The target, a DinB family protein from the Terrabacteria group: MVSGNDEVDAMRRRVVVARARLRALLPAAADREPPVDPQTGERWDRFNILGHMSEFPTFWSAELAAAIESGAEFGRRPGSTNRHDAVAGGAAAGEGALKRQVARGIENVLALLVKLQPADLDRTINMRGRGEVTVRWALENLLVGHLEEHCNQLYALTTKG

The starting design, a 63-residue minibinder: LAGLSREEYQELSERVYEKYYLPYLAAKKKGGKKAAKKEAKKLEEKMNSDELQEFRLFLKYGI

The predicted pose of the binder on its target:
Amino acid sequence: MVSGNDEVDAMRRRVVVARARLRALLPAAADREPPVDPQTGERWDRFNILGHMSEFPTFWSAELAAAIESGAEFGRRPGSTNRHDAVAGGAAAGEGALKRQVARGIENVLALLVKLQPADLDRTINMRGRGEVTVRWALENLLVGHLEEHCNQLYALTTKG
Amino acid sequence: LAGLSREEYQELSERVYEKYYLPYLAAKKKGGKKAAKKEAKKLEEKMNSDELQEFRLFLKYGI
Repeated sequence: MVSGNDEVDAMRRRVVVARARLRALLPAAADREPPVDPQTGERWDRFNILGHMSEFPTFWSAELAAAIESGAEFGRRPGSTNRHDAVAGGAAAGEGALKRQVARGIENVLALLVKLQPADLDRTINMRGRGEVTVRWALENLLVGHLEEHCNQLYALTTKG
Repeated sequence: LAGLSREEYQELSERVYEKYYLPYLAAKKKGGKKAAKKEAKKLEEKMNSDELQEFRLFLKYGI
């Protein structure tokens, strides 16, 4: 059975592994036709994925930090364009800027994880549109697993030529 | 969604929220997960491609 300290440490290690995996994926050719995402219906190329990865870790880490600190409702608002701008603008932003922004976002996730106390994981916070979730659920679904999912998505576009 | 301007996306997102997501949430509040799933299927049949993509984001992330 994993204690709260061990669980946060495990999440941190998963983020570190994802960071290393992403660094290995960034120089690789992405020759495969982008598949339709079964959850969203979107068809994302490499720049769409990197654009998204440049935005969501910073966004969700800041939202979670605020929710943990103050109990404020968190999450994306209807009509917000930040996700769309990041996804659609990835190609125009350019690979170098994307790499730096992704790295910064991952460091923000690690900084959040360092601040957590074991008891924080079981606290409930209020996610817009979904209702109450645990901090554990939010970290897994919005940050840690979310990073791993998009690393898998990038890997799927990558061919060994 | 990728081909929309910022303003087009904002309008789409607000429209999907009001027209589809709020009815979904009302069904969820009234009849739980099962009622919400049934309502979502009905609503999705009425959506164009962009609306469907946005609605699915709301469902996934609880927006």

The site is largely made of loops. The binder's first helix lies along target P78, G79 and T81 and reaches target G129, while its N-terminal loop meets target H84. Its third helix rests on the target loop from Q39 to E42, and its C-terminal tail touches target R76, L142 and H146.

All structures and binding outcomes here are computer predictions, not measurements. Each design is made from, and compared with, the best one so far, called the parent.

## Design 1: E14L

Binder E14, in the first helix, lies against target G79. Replacing it with leucine is predicted to strengthen binding, and the mutation is kept. L14 touches target P78 as well, and binder Q10 takes over from S13 in hydrogen bonding to the target's G79 backbone. A proline and a glycine offer no charge to pair with, so a nonpolar side chain probably suits them better.

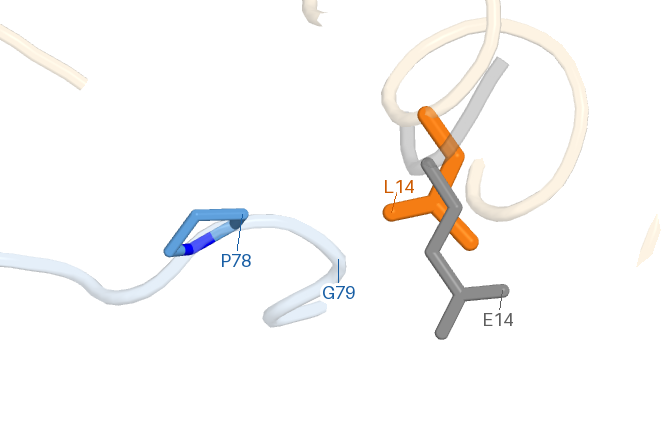
E14L beside target P78 and G79, with the old side chain gray, the new one orange and target residues blue. Only one of the repeated predictions is pictured each time, with dashes for its possible hydrogen bonds; the description keeps to bonds found in a majority of the models.

## Design 2: L1F, L4Y, L57E, L59M

Binder L1 and L4 make backbone hydrogen bonds with target H84, L59 makes one with target R130, and L57 rests on target T40 and R83. With all four replaced, predicted affinity is lower. E57 forms a salt bridge with target R83 but also sits near target E42, whose like charge may cancel the benefit. Binder positions 1 and 59 lose their hydrogen bonds too, so the cause may be shared.

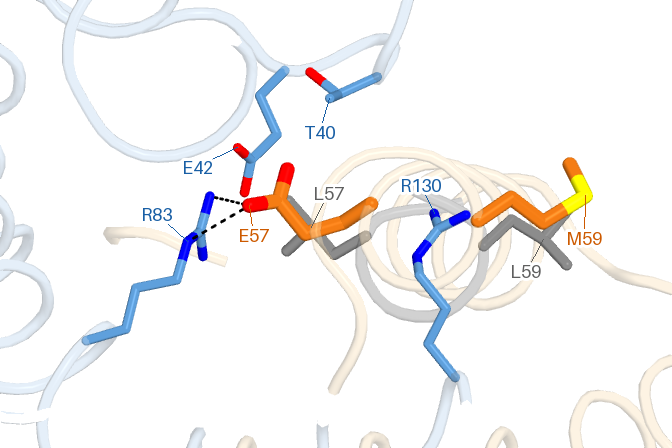
L57E and L59M with target T40, E42, R83 and R130.

## Design 3: G62N

G62, in the binder's tail, only grazes the target stretch from M127 to R130. Asparagine here makes a far better predicted binder, which becomes the parent. N62 lies against target R76 and forms a backbone hydrogen bond with it. Binder Y61 trades its hydrogen bond with target H146 for one with R130, and binder K60 gives up its salt bridge to target E149. Replacing a flexible glycine may settle the tail into a more favorable arrangement.

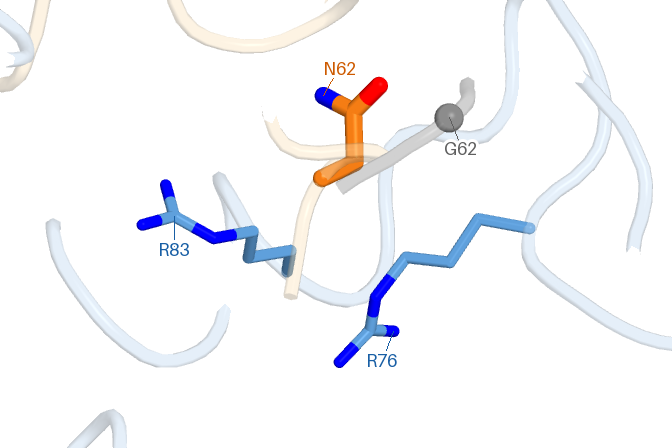
G62N near target R76 and R83, with the old binder laid onto the new pose.

## Design 4: Y9L

The ring of binder Y9, in the first helix, sits against target T81 and H84. Leucine is expected to hurt greatly, and the complex can no longer be modelled with confidence. There are no reliable new contacts to read, but a smaller, branched side chain plausibly cannot replace the broad face of a tyrosine.

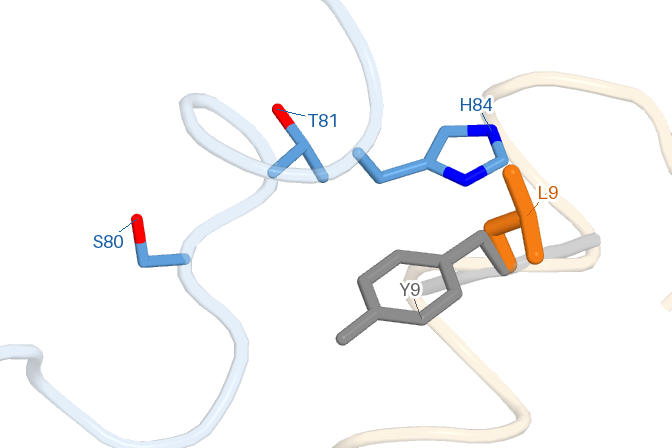
Y9L laid onto the parent's pose, beside target S80, T81 and H84.

## Design 5: Q10K, Q53R, I63F

Binder Q10 and Q53 hydrogen bond to the target backbone at G79 and G41, respectively. Binder I63 touches target L142 and H146 and has a backbone hydrogen bond with W60. Together the mutations are predicted to weaken binding sharply. Those hydrogen bonds disappear, F63 moves to target R76 and R83, and binder Y61 loses contacts around target G129. The bulky ring may displace the tail, though its effect is not isolated.

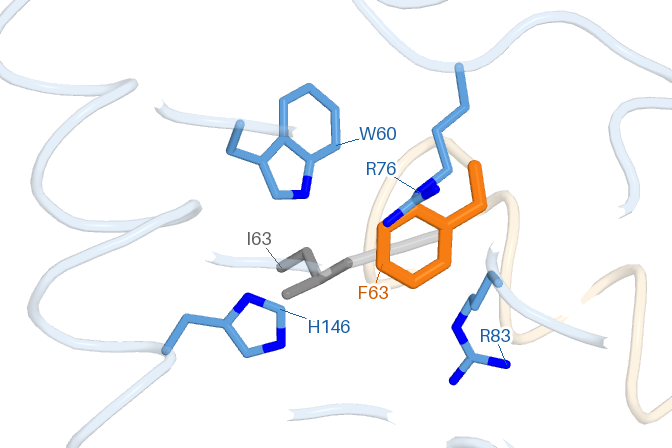
I63F with target W60, R76, R83 and H146, the old binder laid onto the new pose.

## Design 6: L22K, Q53M, Y61Q

Binder L22 has no lasting target contact. Q53 meets target G41 and E42, and Y61 lies on target M127, G129 and R130. Predicted affinity is higher, and all three mutations are carried forward. M53 and Q61 keep the same neighbors without the old hydrogen bonds, which therefore seem dispensable, while K22 stays off the interface. Binder F58 now reaches target P78, but the contacts do not clearly explain the gain.

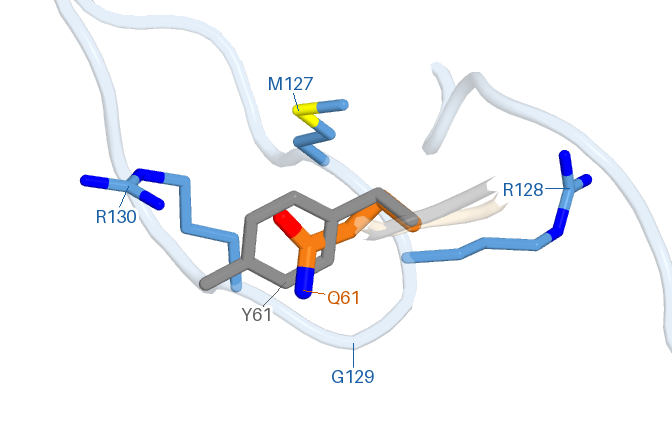
Y61Q against target M127, R128, G129 and R130.

## Design 7: I63P

The binder's last residue, I63, touches target L142 and H146 and now has backbone hydrogen bonds with target W60 and R76. Proline leaves predicted binding about the same, so the parent stays. P63 keeps the hydrogen bonds and loses the packing, which suggests that the backbone's placement matters more here than side-chain contact.

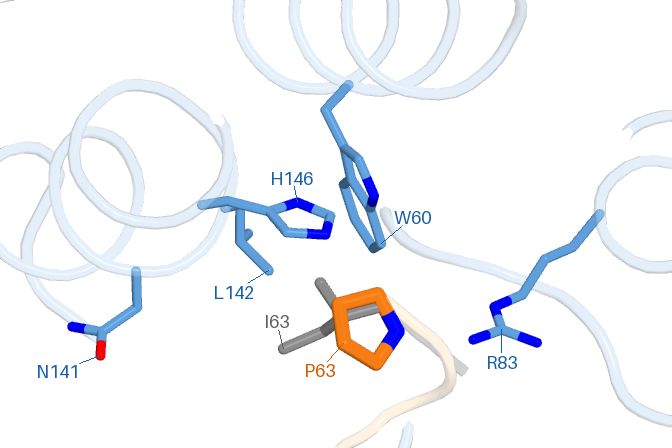
I63P among target W60, R83, L142 and H146.

## Design 8: K33E

Binder K33 sits in the second helix, with no persistent contact with the target. Reversing its charge is expected neither to help nor to hurt, and the mutation is dropped. E33 also stays clear of the target, which probably explains the indifference.

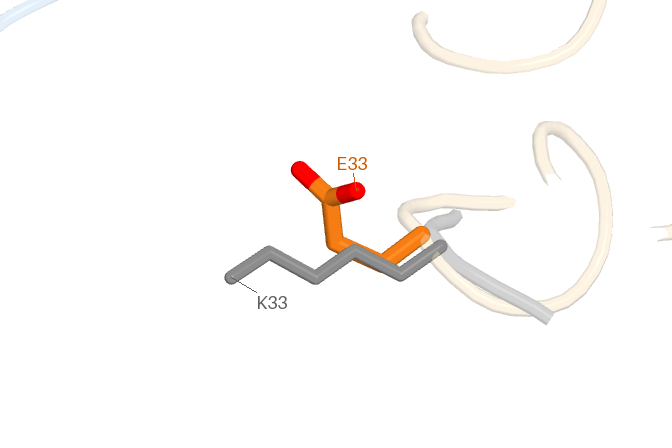
K33E, with no target residue close enough to be drawn.

## Design 9: E45P

Binder E45, also in the second helix, has no steady partner on the target. With proline, predicted affinity is essentially unchanged, and the parent is retained. P45 gains no contact. Proline lacks the amide hydrogen that helices use, so it could still carry a folding cost that this result does not reveal.

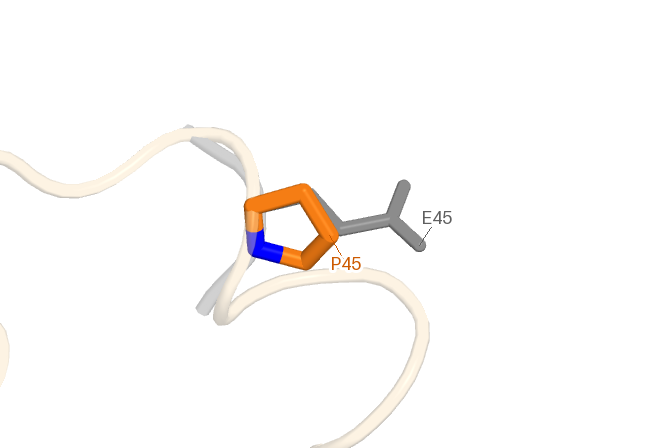
E45P, with no target residue near enough to show.

## Design 10: K34A, E54Q, I63P

Binder K34 and E54, in the second and third helices, make no regular target contact, while I63 meets target W60, R76, L142 and H146. The combination is a far poorer predicted binder, with no dependable placement on the target. Since I63P alone is neutral, the loss probably involves K34A, E54Q or an interplay among the mutations. The parent's contacts do not account for it.

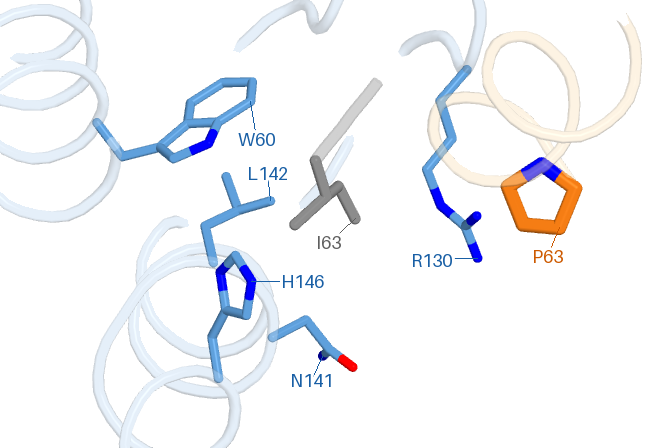
I63P laid onto the parent's pose, near target W60, R130, L142 and H146.

## Design 11: Q10L, Y17W, I63M

Binder Q10 hydrogen bonds to target G79 and touches T81, Y17 rests on target P78, and I63 lies against target L142 and H146. Predicted binding holds about level, and the parent stands. Each new side chain packs where the old one did, although L10 cannot make glutamine's hydrogen bond. These positions appear to accept other uncharged residues that cover the same surface.

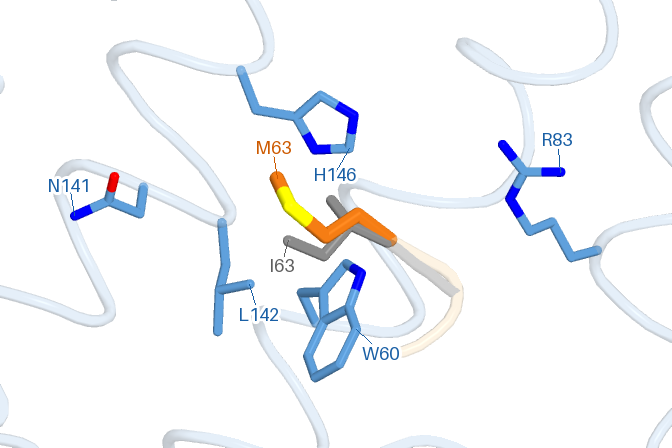
I63M among target W60, R83, L142 and H146.

## Design 12: Y17E, L25N, K60R, N62D

On the binder's first helix, Y17 touches target P78 and L25 touches target G129. Binder K60 hydrogen bonds to target Q39, and N62 holds target R76. The set is expected to hurt badly. D62 leaves R76 for a salt bridge with target R130, binder Q61 loses its packing on target G129 and R130, and N25 loses contact. E17 and R60 keep the partners named above. A disturbed tail is one plausible cause, and a charge against the target's proline is another.

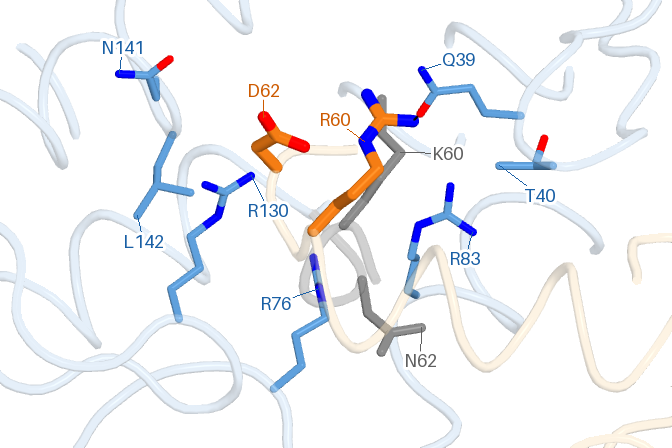
K60R and N62D with target Q39, T40, R76 and R130.

## Design 13: L4K, L25M, R56T, N62K

Binder L4 and N62 make backbone hydrogen bonds with target H84 and R76, while L25 and R56 touch target G129 and T40. Predicted affinity barely moves, and nothing is carried forward. All those contacts survive. K62 adds a backbone hydrogen bond with target R83, while binder K60 loses its bond to target Q39. Positions 4 and 62 may tolerate lysine because their hydrogen bonds run through the backbone.

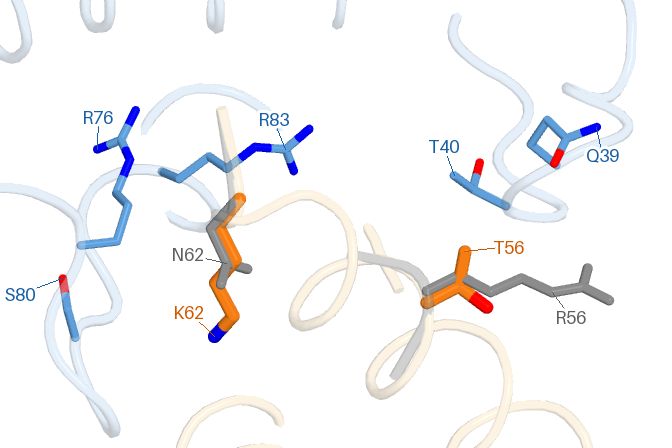
N62K and R56T with target Q39, T40, R76 and R83.

## Design 14: L4R, Q10D, L14M, K28L

Binder L4 bonds through the backbone with target H84, Q10 and L14 both cover target G79, and K28 only brushes target G129 and R130. These mutations are predicted to weaken binding severely, and no trustworthy complex emerges. Aspartate at position 10 is a reasonable suspect, being short, charged and unable to donate a side-chain hydrogen bond, but any of the four could contribute.

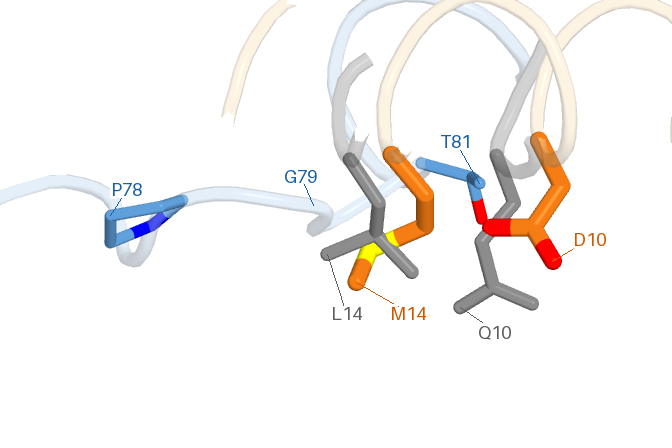
Q10D and L14M beside target P78, G79 and T81.

## Design 15: Q10N, S13L, N62Q, I63D

Binder Q10 hydrogen bonds to target G79, which binder S13 hardly reaches. In the tail, N62 holds target R76, and I63 touches target L142 and H146. Predicted affinity is far lower, and the binder's position becomes uncertain. A carboxylate beside the target's nonpolar L142 may be costly, as may a shorter side chain at position 10, but these effects cannot be separated.

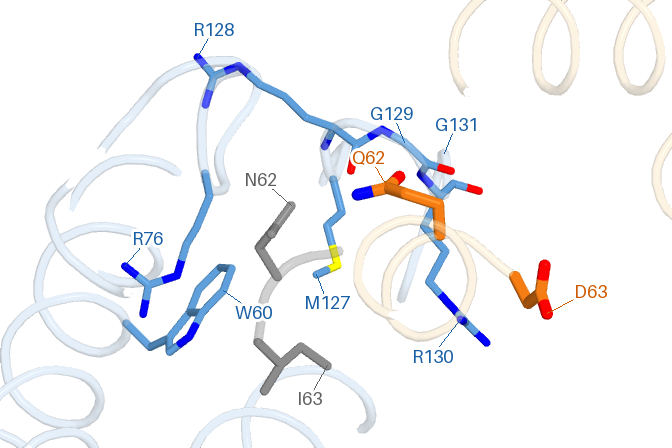
I63D and N62Q laid onto the parent's pose, near target W60, R76 and M127 to G131.

## Design 16: R6Q, Q10L, K60S, N62Q

Binder R6 forms a salt bridge with target D85, while Q10, K60 and N62 hydrogen bond with target G79, Q39 and R76, respectively. The result is a comparable predicted binder that does not replace the parent. Q6 hydrogen bonds to target T81 and D85, L10 keeps its packing, Q62 holds target R76, and S60 loses contact. Neither the salt bridge nor the bond to Q39 seems essential.

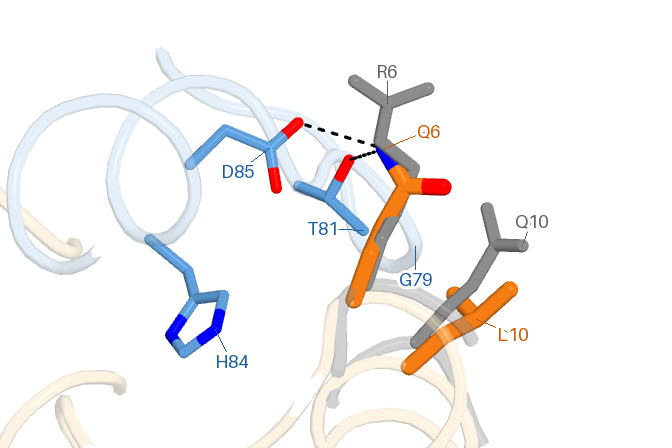
R6Q and Q10L with target G79, T81, H84 and D85.

## Design 17: A2I, R6Q, F58Q, I63P

Binder A2 touches target A88, R6 pairs with target D85, F58 rests on target P78, and I63 lies against target L142 and H146. This set is predicted to strengthen binding and becomes the parent. I2 now spans target W44 and A88, Q6 hydrogen bonds to target T81 and D85, Q58 leaves the interface, and P63 keeps the backbone bonds. Since R6Q and I63P each appear in neutral designs, the added nonpolar contact of I2 is an attractive explanation, though it is never tested alone.

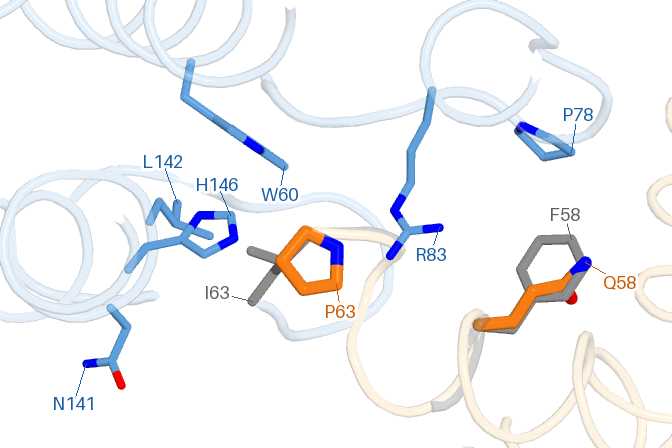
I63P and F58Q with target W60, P78, L142 and H146.

## Design 18: M53L

Binder M53, in the third helix, lies on target G41 and E42. Leucine makes little difference to predicted binding, so methionine stays. L53 touches target T40 and E42, while binder L57 loses its contact with E42. This loop seems to accept either nonpolar shape.

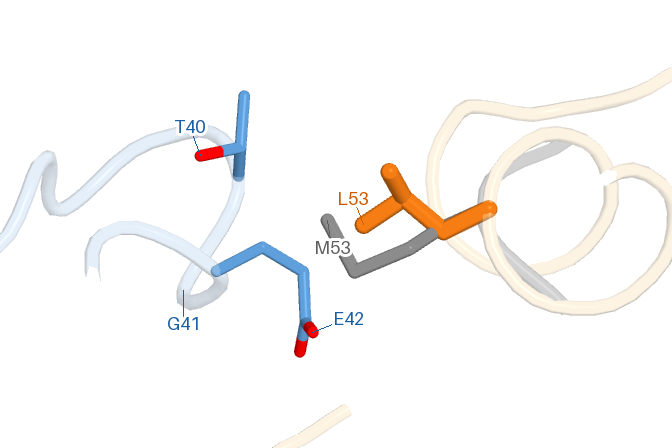
M53L against target T40, G41 and E42.

## Design 19: L1F

Binder L1 makes only glancing contact with target H84. Phenylalanine is expected to hurt substantially and is not kept. F1 gains a backbone hydrogen bond with H84, but binder I2 loses target W44, K60 loses its bond to target Q39, and Q61 loses target M127. The ring may shift the binder enough to outweigh the contacts gained here and elsewhere.

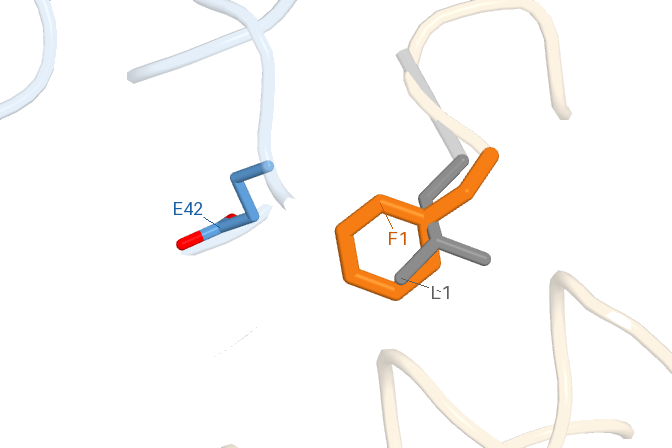
L1F near target E42.

## The final design and what the target wants

The best predicted binder is design 17: LIGLSQEEYQELSLRVYEKYYKPYLAAKKKGGKKAAKKEAKKLEEKMNSDELMEFRLQLKQNP

It carries A2I, R6Q, E14L, L22K, Q53M, F58Q, Y61Q, G62N and I63P, and its predicted affinity is far higher than that of the starting design.

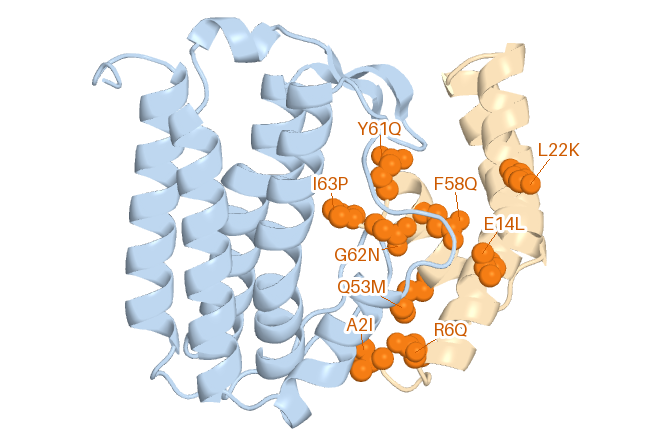
The final complex, with the target pale blue, the binder pale orange and side chains that differ from the start as orange spheres.

The predictions favor a first helix that covers target P78 to D85 with largely uncharged side chains. The clearest preferences are tyrosine over leucine at binder position 9, against target T81 and H84, and leucine over glutamate at 14. Position 10 accepts glutamine or leucine, 17 tyrosine or tryptophan, and 6 arginine or glutamine. Isoleucine at 2, reaching target W44, may add to this. On the third helix, methionine or leucine at 53 and leucine at 57 suit the target's T40 to E42 loop.

In the tail, the predictions favor backbone hydrogen bonds with target R76 and W60. Asparagine at binder position 62 is strongly preferred to glycine, and lysine or glutamine can keep the same contact. Glutamine at 61 fits target M127 to R130, and 63 accepts isoleucine, methionine or proline.

The predictions argue most directly against Y9L and L1F. Acidic residues at binder positions 10, 17, 57, 62 and 63, lysine or asparagine at 10, and phenylalanine at 63 also deserve caution, though each appears only alongside other mutations. Even where an acid gains a salt bridge to a target arginine, the design is a poorer predicted binder, so close packing and a well-placed backbone appear to matter more here than added charge pairs.